The target is a DUF2591 domain-containing protein from Pseudomonadota.

Target sequence: MAYQLHIERDPSISLDEWRAAILGQASLKEDEHPVTSVNPVTGERISIPGRPGDVAVLVDGEWIKAFSWNQGRASFNAPRNLSAVDPTMAAAMQLAVALSAVIRGDEGEVYPLAG

Starting nanobody, numbered sequentially along the chain: QVQLVETGGGLVQPGGSLRLSCTASGFTFDDYYMRWVRQAPGKGLEWLSGIFPGTGMATYADSVKGRFTISRDNAKNTLYLQMNSLQPDDTAVYFCAAIEVSGSFPYSGFGGMKYWGQGTQVTVSS

The two are predicted to dock like this:
Amino acid sequence: MAYQLHIERDPSISLDEWRAAILGQASLKEDEHPVTSVNPVTGERISIPGRPGDVAVLVDGEWIKAFSWNQGRASFNAPRNLSAVDPTMAAAMQLAVALSAVIRGDEGEVYPLAG
Amino acid sequence: QVQLVETGGGLVQPGGSLRLSCTASGFTFDDYYMRWVRQAPGKGLEWLSGIFPGTGMATYADSVKGRFTISRDNAKNTLYLQMNSLQPDDTAVYFCAAIEVSGSFPYSGFGGMKYWGQGTQVTVSS
């Protein structure tokens, strides 16, 4: 798996809170459509079903699924640039502020929410 | 063939400094989150620091913050760890590790490749 970042809080983020935060951001929408993935070793195509709380980010006029919610936190793949110029990272920072949450990486480190 | 080769370990007195290097080959260095991890005798793995390829955003474990500095030179495919104010409990094998960022399959069980070096020994002793 690619390196992931997580929007998390204690107490955990309910699905209702997550959805409310998404509605407050024009660049975000819930997106429960399946995502097709290709096994890089075998070439096999697989369909990943959508789940409640899956979210797309508007990037250059296209909706790109970026966040998933599971068991009280949201997760996304770390972009190369962890700054507000990256649309996914900018959205993650805004969501974390709105939810009073932190952004934590797979190693446990915490990332700043703004400059 | 992928390789991560750590160098720069050795014996140093308490309060001393060392600079570790990790030279990468066989993959596109600039697509990888690079990290330093150590294993002290009889202990588990401890993440120390990581650095992203784009703007070079770096993070540190509390145990080393202020004493250790991670950096990378993408032109030389090399990761560095400058270690200052070393103490005996910094004694460990230090590993370089890499994991791909922005993998092709954000929701699949198929993800970015992970690589580890063989490690370099650092011993802090009087």
């Amino acid at each position: 798996m690619a390196y992931q970042l997580h929007i998390e809080r204690d107490p955990s983020i309910s699905l209702d809170e997550w959805r409310a935060a998404i509605l407050g951001q024009a660049s975000l929408k819930e997106d429960e459509h399946p995502v097709t993935s290709v096994n890089p070793v075998t070439g096999e195509r697989i369909s990943i079903p959508g789940r409640p709380g899956d979210v797309a980010v508007l990037v250059d006029g296209e909706w790109i699924k970026a966040f998933s919610w599971n068991q009280g936190r949201a997760s996304f793949n770390a972009p190369r640039n962890l700054s507000a110029v990256d649309p996914t990272m900018a959205a993650a920072m805004q969501l974390a502020v709105a939810l009073s949450a932190v952004i934590r990486g797979d190693e446990g480190e915490v990332y700043p929410l703004a400059g | 063939q992928v390789q991560l080769v750590e160098t720069g370990g050795g014996l140093v007195q308490p309060g001393g400094s060392l600079r570790l290097s990790c030279t990468a080959s066989g993959f596109t260095f600039d697509d990888y989150y690079m990290r330093w991890v150590r294993q002290a005798p009889g202990k588990g793995l401890e993440w120390l620091s990581g650095i992203f390829p784009g703007t070079g955003m770096a993070t540190y474990a509390d145990s080393v913050k202020g004493r250790f500095t991670i950096s990378r030179d993408n032109a030389k495919n090399t990761l560095y760890l400058q270690m200052n104010s070393l103490q005996p409990d910094d004694t460990a094998v230090y590993f370089c590790a890499a994991i791909e960022v922005s993998g092709s399959f954000p929701y699949s069980g198929f993800g970015g490749m992970k690589y580890w070096g063989q490690g370099t020994q650092v011993t802090v002793s009087s």

All structures and binding effects described here are computed rather than measured.

## Trial 1: Asp31 to Thr

Asp31, in the binder's CDR1 loop, only grazes target Arg80. With Thr in its place, predicted binding goes down, and the starting sequence remains the working design. Thr31 packs against Arg80, but binder Asp30 and Thr55 lose their backbone hydrogen bonds to target Arg80 and Asn81, respectively. The new packing probably cannot repay those bonds and the loss of a negative charge near arginine.

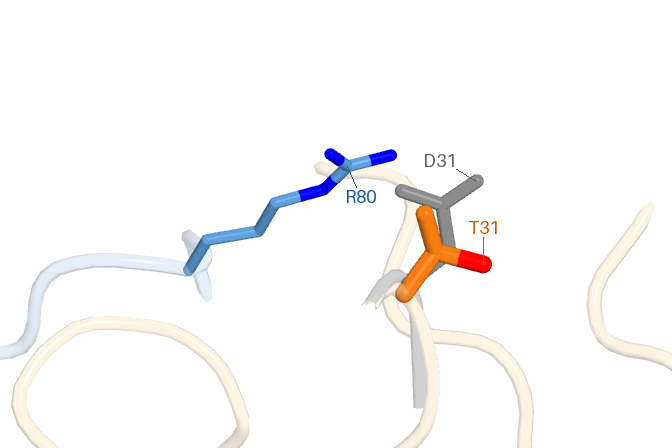
Asp31 to Thr beside target Arg80, with the old side chain gray, the new one orange and the target blue. These views use one predicted model apiece and draw its polar contacts as dashes; a bond that most other predictions lack is treated as absent in the text.

## Trial 2: Gly112 to Leu

Gly112 in CDR3 lightly touches target Met1 and Ala2. When it becomes Leu, computed affinity falls sharply, so Gly stays. No reliable model of the complex emerges. The loop may need glycine's small size or backbone freedom here.

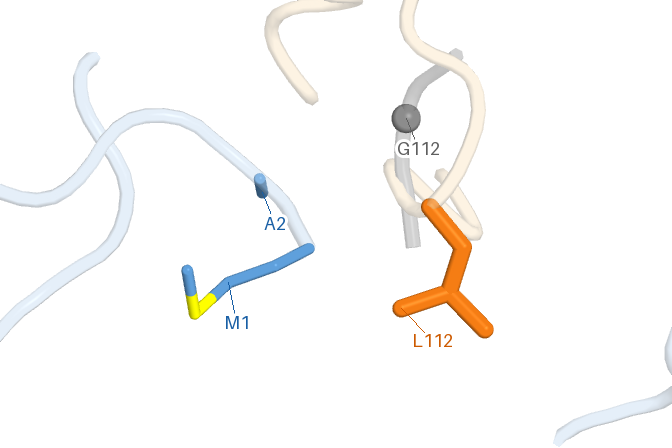
Gly112 to Leu, with target Met1 and Ala2.

## Trial 3: Ser102 to Gly

Ser102, also in CDR3, makes marginal contact with target Ala2 and Ala78. Next to the working design, the Gly variant is predicted to bind better, and the mutation is kept. The backbone of Gly102 hydrogen-bonds to target Asn77 and to the backbone of Ala78. Removing the side chain probably lets the loop bend into position for these bonds.

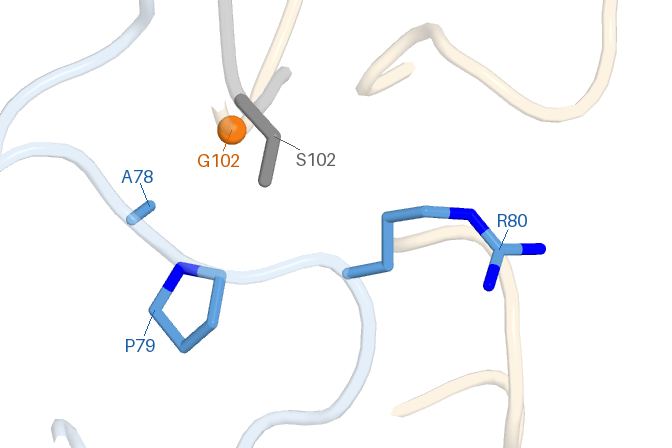
Ser102 to Gly, with target Ala78, Pro79 and Arg80.

## Trial 4: Ile99 to Leu

Ile99 in CDR3 rests against target Tyr3. In the predictions, the Leu mutant looks like a large step backward and is dropped. Leu99 touches both Ala2 and Tyr3 of the target, but backbone hydrogen bonds vanish between binder Thr55 and target Asn81, and between binder Gly111 and target Met1. Moving the side chain's branch point may change how the whole binder sits.

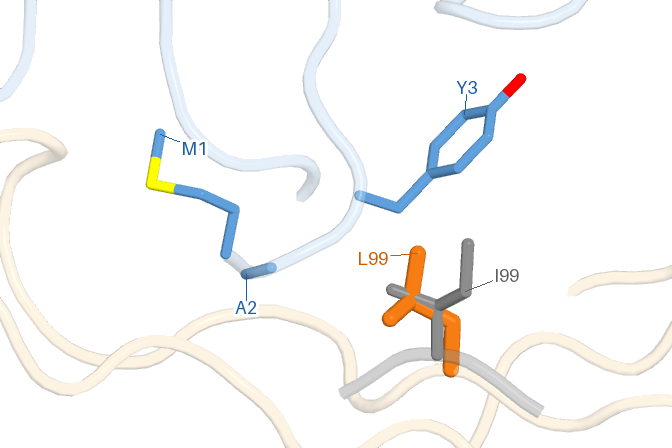
Ile99 to Leu, with target Met1, Ala2 and Tyr3.

## Trial 5: Phe110 to Glu

Phe110 in CDR3 lies against target Asn39 and Ile46. The Glu variant's modelled affinity roughly matches that of the working design, which keeps Phe. Glu110 merely brushes target Met1, while binder Tyr107 gains contact with target Ile48. That packing may offset the loss of the ring.

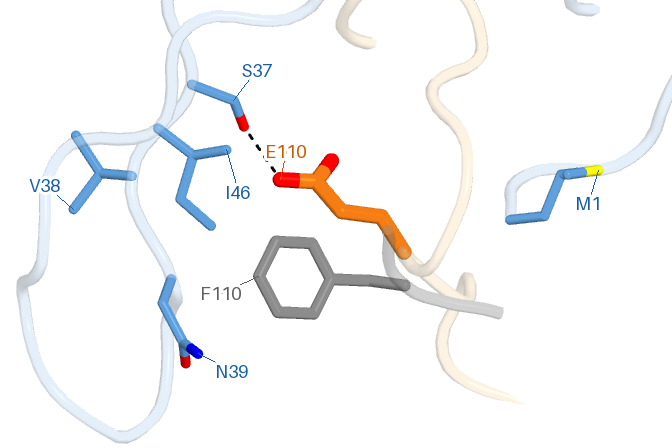
Phe110 to Glu, with target Met1, Asn39 and Ile46.

## Trial 6: Phe110 to Pro

The same Phe110, still against target Asn39 and Ile46, now becomes Pro. Predicted binding stays about where it was, and Pro is not adopted. It too only skims target Met1, and binder Tyr107 again reaches target Ile48. The position seems to tolerate even a constrained backbone.

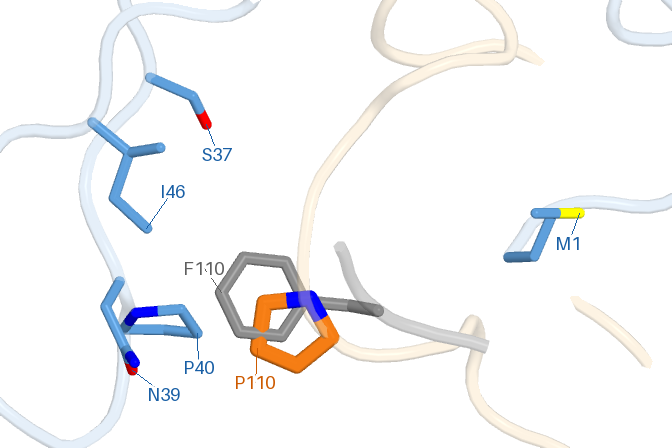
Phe110 to Pro, with target Met1, Asn39, Pro40 and Ile46.

## Trial 7: Tyr107 to Arg

In the working design, CDR3 residue Tyr107 leans on target Met1. When it becomes Arg, computed affinity holds roughly steady, so Tyr remains. Arg107 forms a salt bridge with target Asp54 and hydrogen-bonds to target Ser68 and the Pro49 backbone. The backbones of binder Phe105 and Ser108 also gain hydrogen bonds. However, Arg107 presses against the positively charged target Arg51. Repulsion, together with the cost of stripping water from charged groups, may cancel the gains.

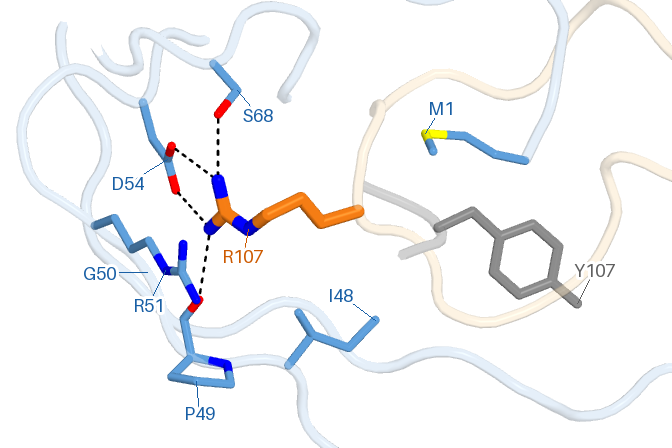
Tyr107 to Arg, with target Met1, Pro49, Arg51, Asp54 and Ser68.

## Trial 8: Phe52 to Tyr

Phe52 in CDR2 sits among target Tyr3, Ala78, Leu82 and Tyr111. Compared with the working design, the Tyr variant is expected to bind far worse and is set aside. It cannot be placed on the target with confidence, so no contacts explain the loss. The added hydroxyl may be hard to accommodate with the surrounding loop as it stands.

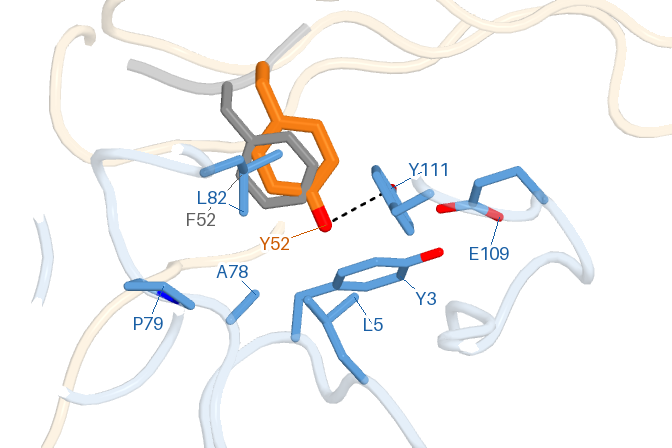
Phe52 to Tyr, with target Tyr3, Ala78, Leu82 and Tyr111.

## Trial 9: Phe110 to Gln

Here a neutral amide replaces the CDR3 ring that contacts target Asn39 and Ile46. The Gln mutant looks about even in predicted binding and is not carried forward. Gln110 scarcely reaches target Met1, binder Tyr107 picks up target Ile48, and binder Gly111 loses its backbone bond to Met1. With Glu, Pro and Gln all tolerated, the ring appears dispensable.

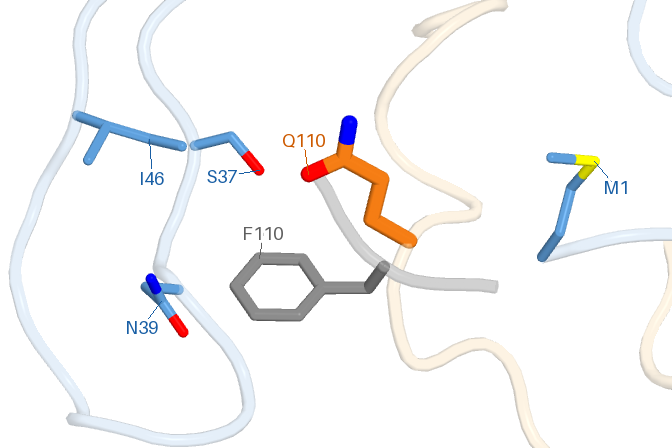
Phe110 to Gln, with target Met1, Ser37, Asn39 and Ile46.

## Trial 10: Thr55 to Asn

Thr55 in CDR2 touches target Asn81 and hydrogen-bonds to it through its own backbone. The Asn variant shows increased computed affinity and becomes the working design. Asn55 lacks that bond, but packs against both Asn81 and Leu82 of the target and hydrogen-bonds to the Leu82 backbone. Its amide probably reaches a partner that the shorter Thr cannot.

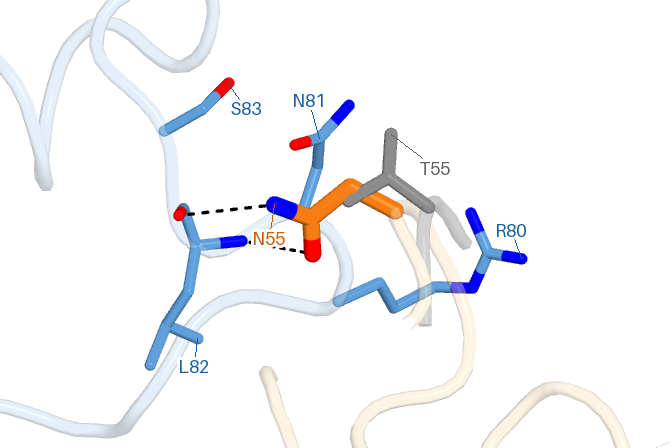
Thr55 to Asn, with target Arg80, Asn81, Leu82 and Ser83.

## Trial 11: Tyr33 to Leu

Tyr33 in CDR1 packs against target Tyr3. With Leu here, predicted binding goes down, so Tyr is retained. Leu33 still meets Tyr3, but binder Phe52 loses contact with that residue, as does binder Phe110 with target Val38. A branched aliphatic group likely fits this site less well than tyrosine's broad, flat ring.

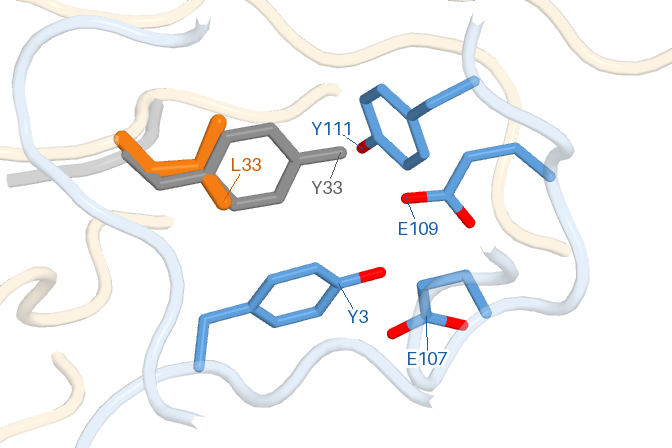
Tyr33 to Leu, with target Tyr3, Glu107, Glu109 and Tyr111.

## Trial 12: Met57 to Tyr

Met57 in CDR2 covers target Leu82, Tyr111 and Pro112. When it becomes Tyr, modelled affinity rises, and the mutation joins the working design. Tyr57 covers the same residues, while binder Asn55 gains a backbone hydrogen bond to target Asn81 and binder Phe52 parts from target Tyr3. A rigid ring plausibly suits this largely nonpolar patch better than a flexible chain does.

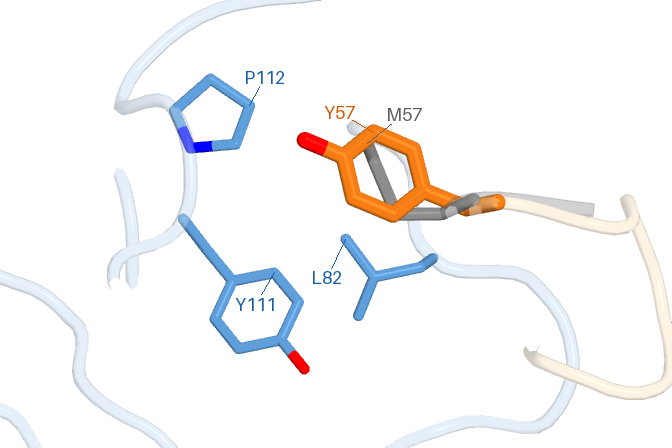
Met57 to Tyr, with target Leu82, Tyr111 and Pro112.

## Trial 13: Tyr33 to His

Binder Tyr33, still resting on target Tyr3, is now exchanged for another aromatic residue. Next to the working design, the His variant is predicted to bind much worse and is discarded. His33 keeps the Tyr3 contact, so the contacts alone do not explain the drop. Taken with the Leu result, it suggests that neither a smaller polar ring nor nonpolar bulk can stand in for tyrosine.

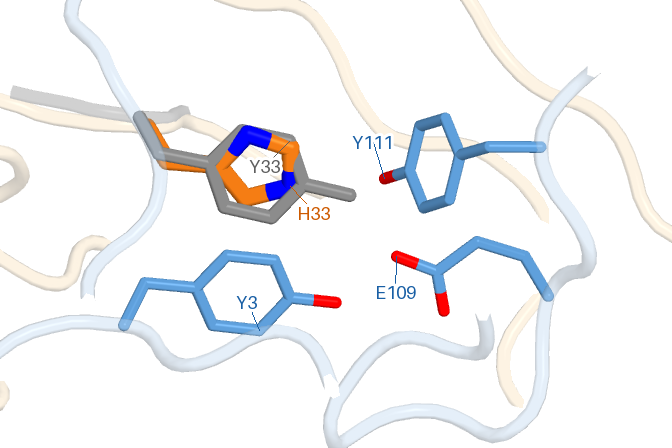
Tyr33 to His, with target Tyr3, Glu109 and Tyr111.

## Trial 14: Phe52 to Tyr, revisited

With Asn55 and Tyr57 now in CDR2, binder Phe52 contacts target Ala78, Leu82 and Tyr111. In predicted binding the Tyr mutant looks like neither a gain nor a loss, and Phe stays. Tyr52 preserves the packing and hydrogen-bonds to target Tyr111, while binder Tyr57 loses target Pro112, perhaps an even trade. The contrast with trial 8 suggests that a mutation's cost depends on its neighbours, although the effects of Asn55 and Tyr57 cannot be separated here.

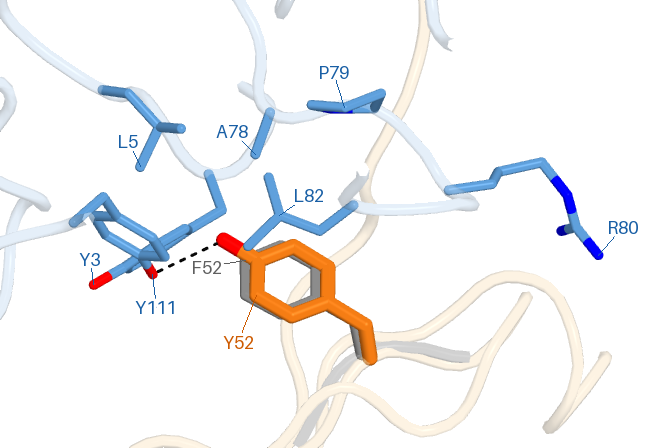
Phe52 to Tyr, with target Tyr3, Ala78, Leu82 and Tyr111.

## Trial 15: Asn55 to Ser

Asn55 in CDR2 packs against target Asn81 and Leu82 and hydrogen-bonds to both. The Ser variant has greatly decreased computed affinity and is rejected. Ser55 retains only the backbone bond to Asn81, and binder Arg35 stops packing against target Glu107. Binder Phe52 regains target Tyr3 and binder Ser108 bonds to target Ser37, apparently without making up the loss. Like Thr, Ser is probably too short to reach the target's Leu82 backbone.

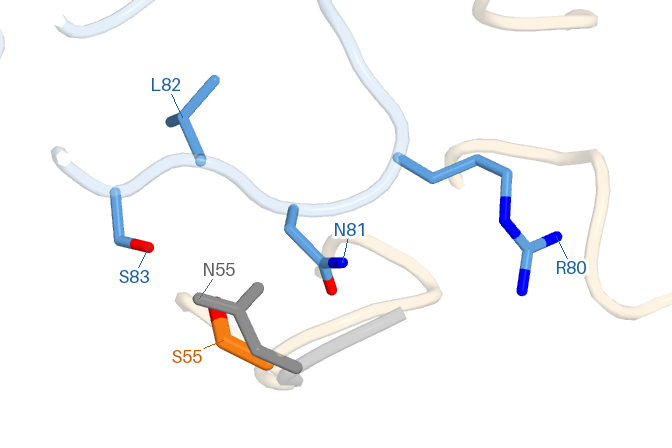
Asn55 to Ser, with target Arg80, Asn81, Leu82 and Ser83.

## Trial 16: Ile99 to Pro

Ile99 in CDR3 now contacts target Ala2 as well as Tyr3. With Pro here, predicted binding drops steeply, so Ile is kept. The variant has no dependable bound structure. Proline may distort the backbone beside binder Glu100, which hydrogen-bonds to target Tyr3, and like Leu it lacks isoleucine's shape.

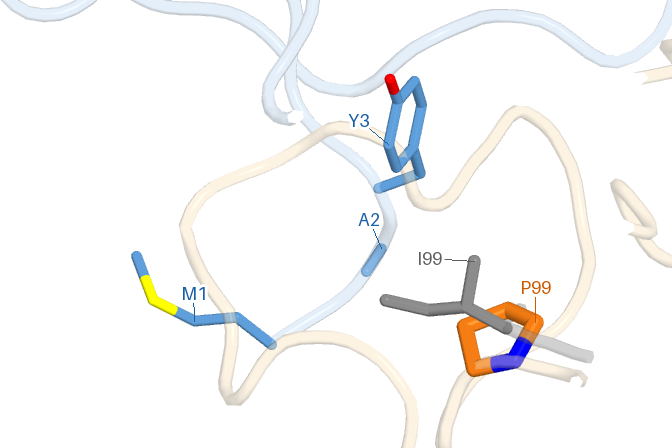
Ile99 to Pro, with the variant laid onto the earlier design's pose beside target Met1, Ala2 and Tyr3.

## Trial 17: Ser104 to Val

Ser104 in CDR3 shares a backbone-to-backbone hydrogen bond with target Ala66. When it becomes Val, expected affinity holds about steady, and the working design is unchanged. Val104 loses that bond and only brushes target Val35 and Asn77, while binder Phe105 loses contact with target Asp54. The contacts do not reveal why these losses cost so little.

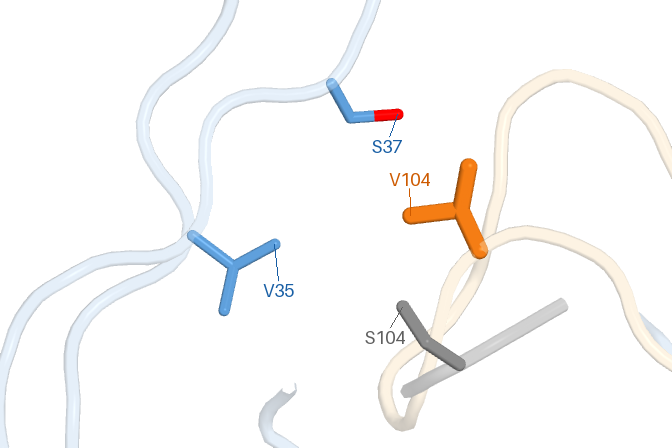
Ser104 to Val, with the old binder laid onto the new pose beside target Val35 and Ser37.

## What the predictions favor

The best design carries Ser102 to Gly, Thr55 to Asn and Met57 to Tyr. It is predicted to bind far better than the starting nanobody, and its interface is modelled with confidence.

Final sequence: QVQLVETGGGLVQPGGSLRLSCTASGFTFDDYYMRWVRQAPGKGLEWLSGIFPGNGYATYADSVKGRFTISRDNAKNTLYLQMNSLQPDDTAVYFCAAIEVGGSFPYSGFGGMKYWGQGTQVTVSS

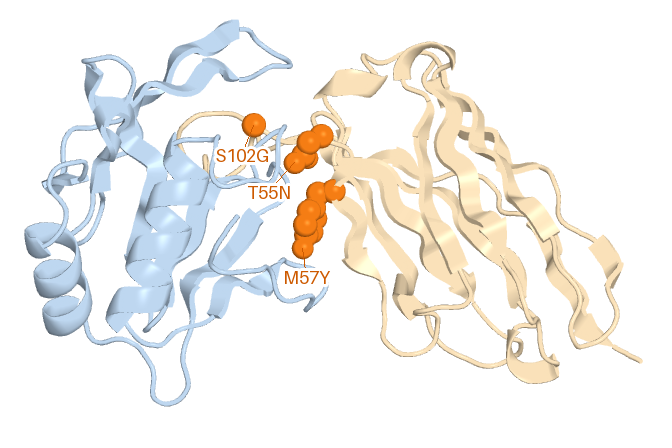
The final complex, with the target pale blue, the binder pale orange and the side chains that differ from the start as orange spheres.

The predictions favor a binder that fits closely along the target's Asn77 to Leu82 stretch. This calls for Gly at binder position 102 to allow backbone hydrogen bonds, and the amide of Asn at 55 in preference to Thr or Ser. Binder Asp31, which forms a salt bridge with target Arg80 in the final model, is preferred to Thr. Over target Leu82 and Tyr111, aromatic rings do well: Tyr at binder position 57 and Phe at 52, where an added hydroxyl is at best neutral.

Against target Tyr3, the favored binder residues are Tyr33 and Ile99, and even similar side chains are costly. The replacements to avoid are Leu or His at 33, Leu or Pro at 99, and Leu in place of Gly112, whose backbone bonds to target Met1. Binder positions 104, 107 and 110 accept the substitutions tried, but none of these improves predicted binding.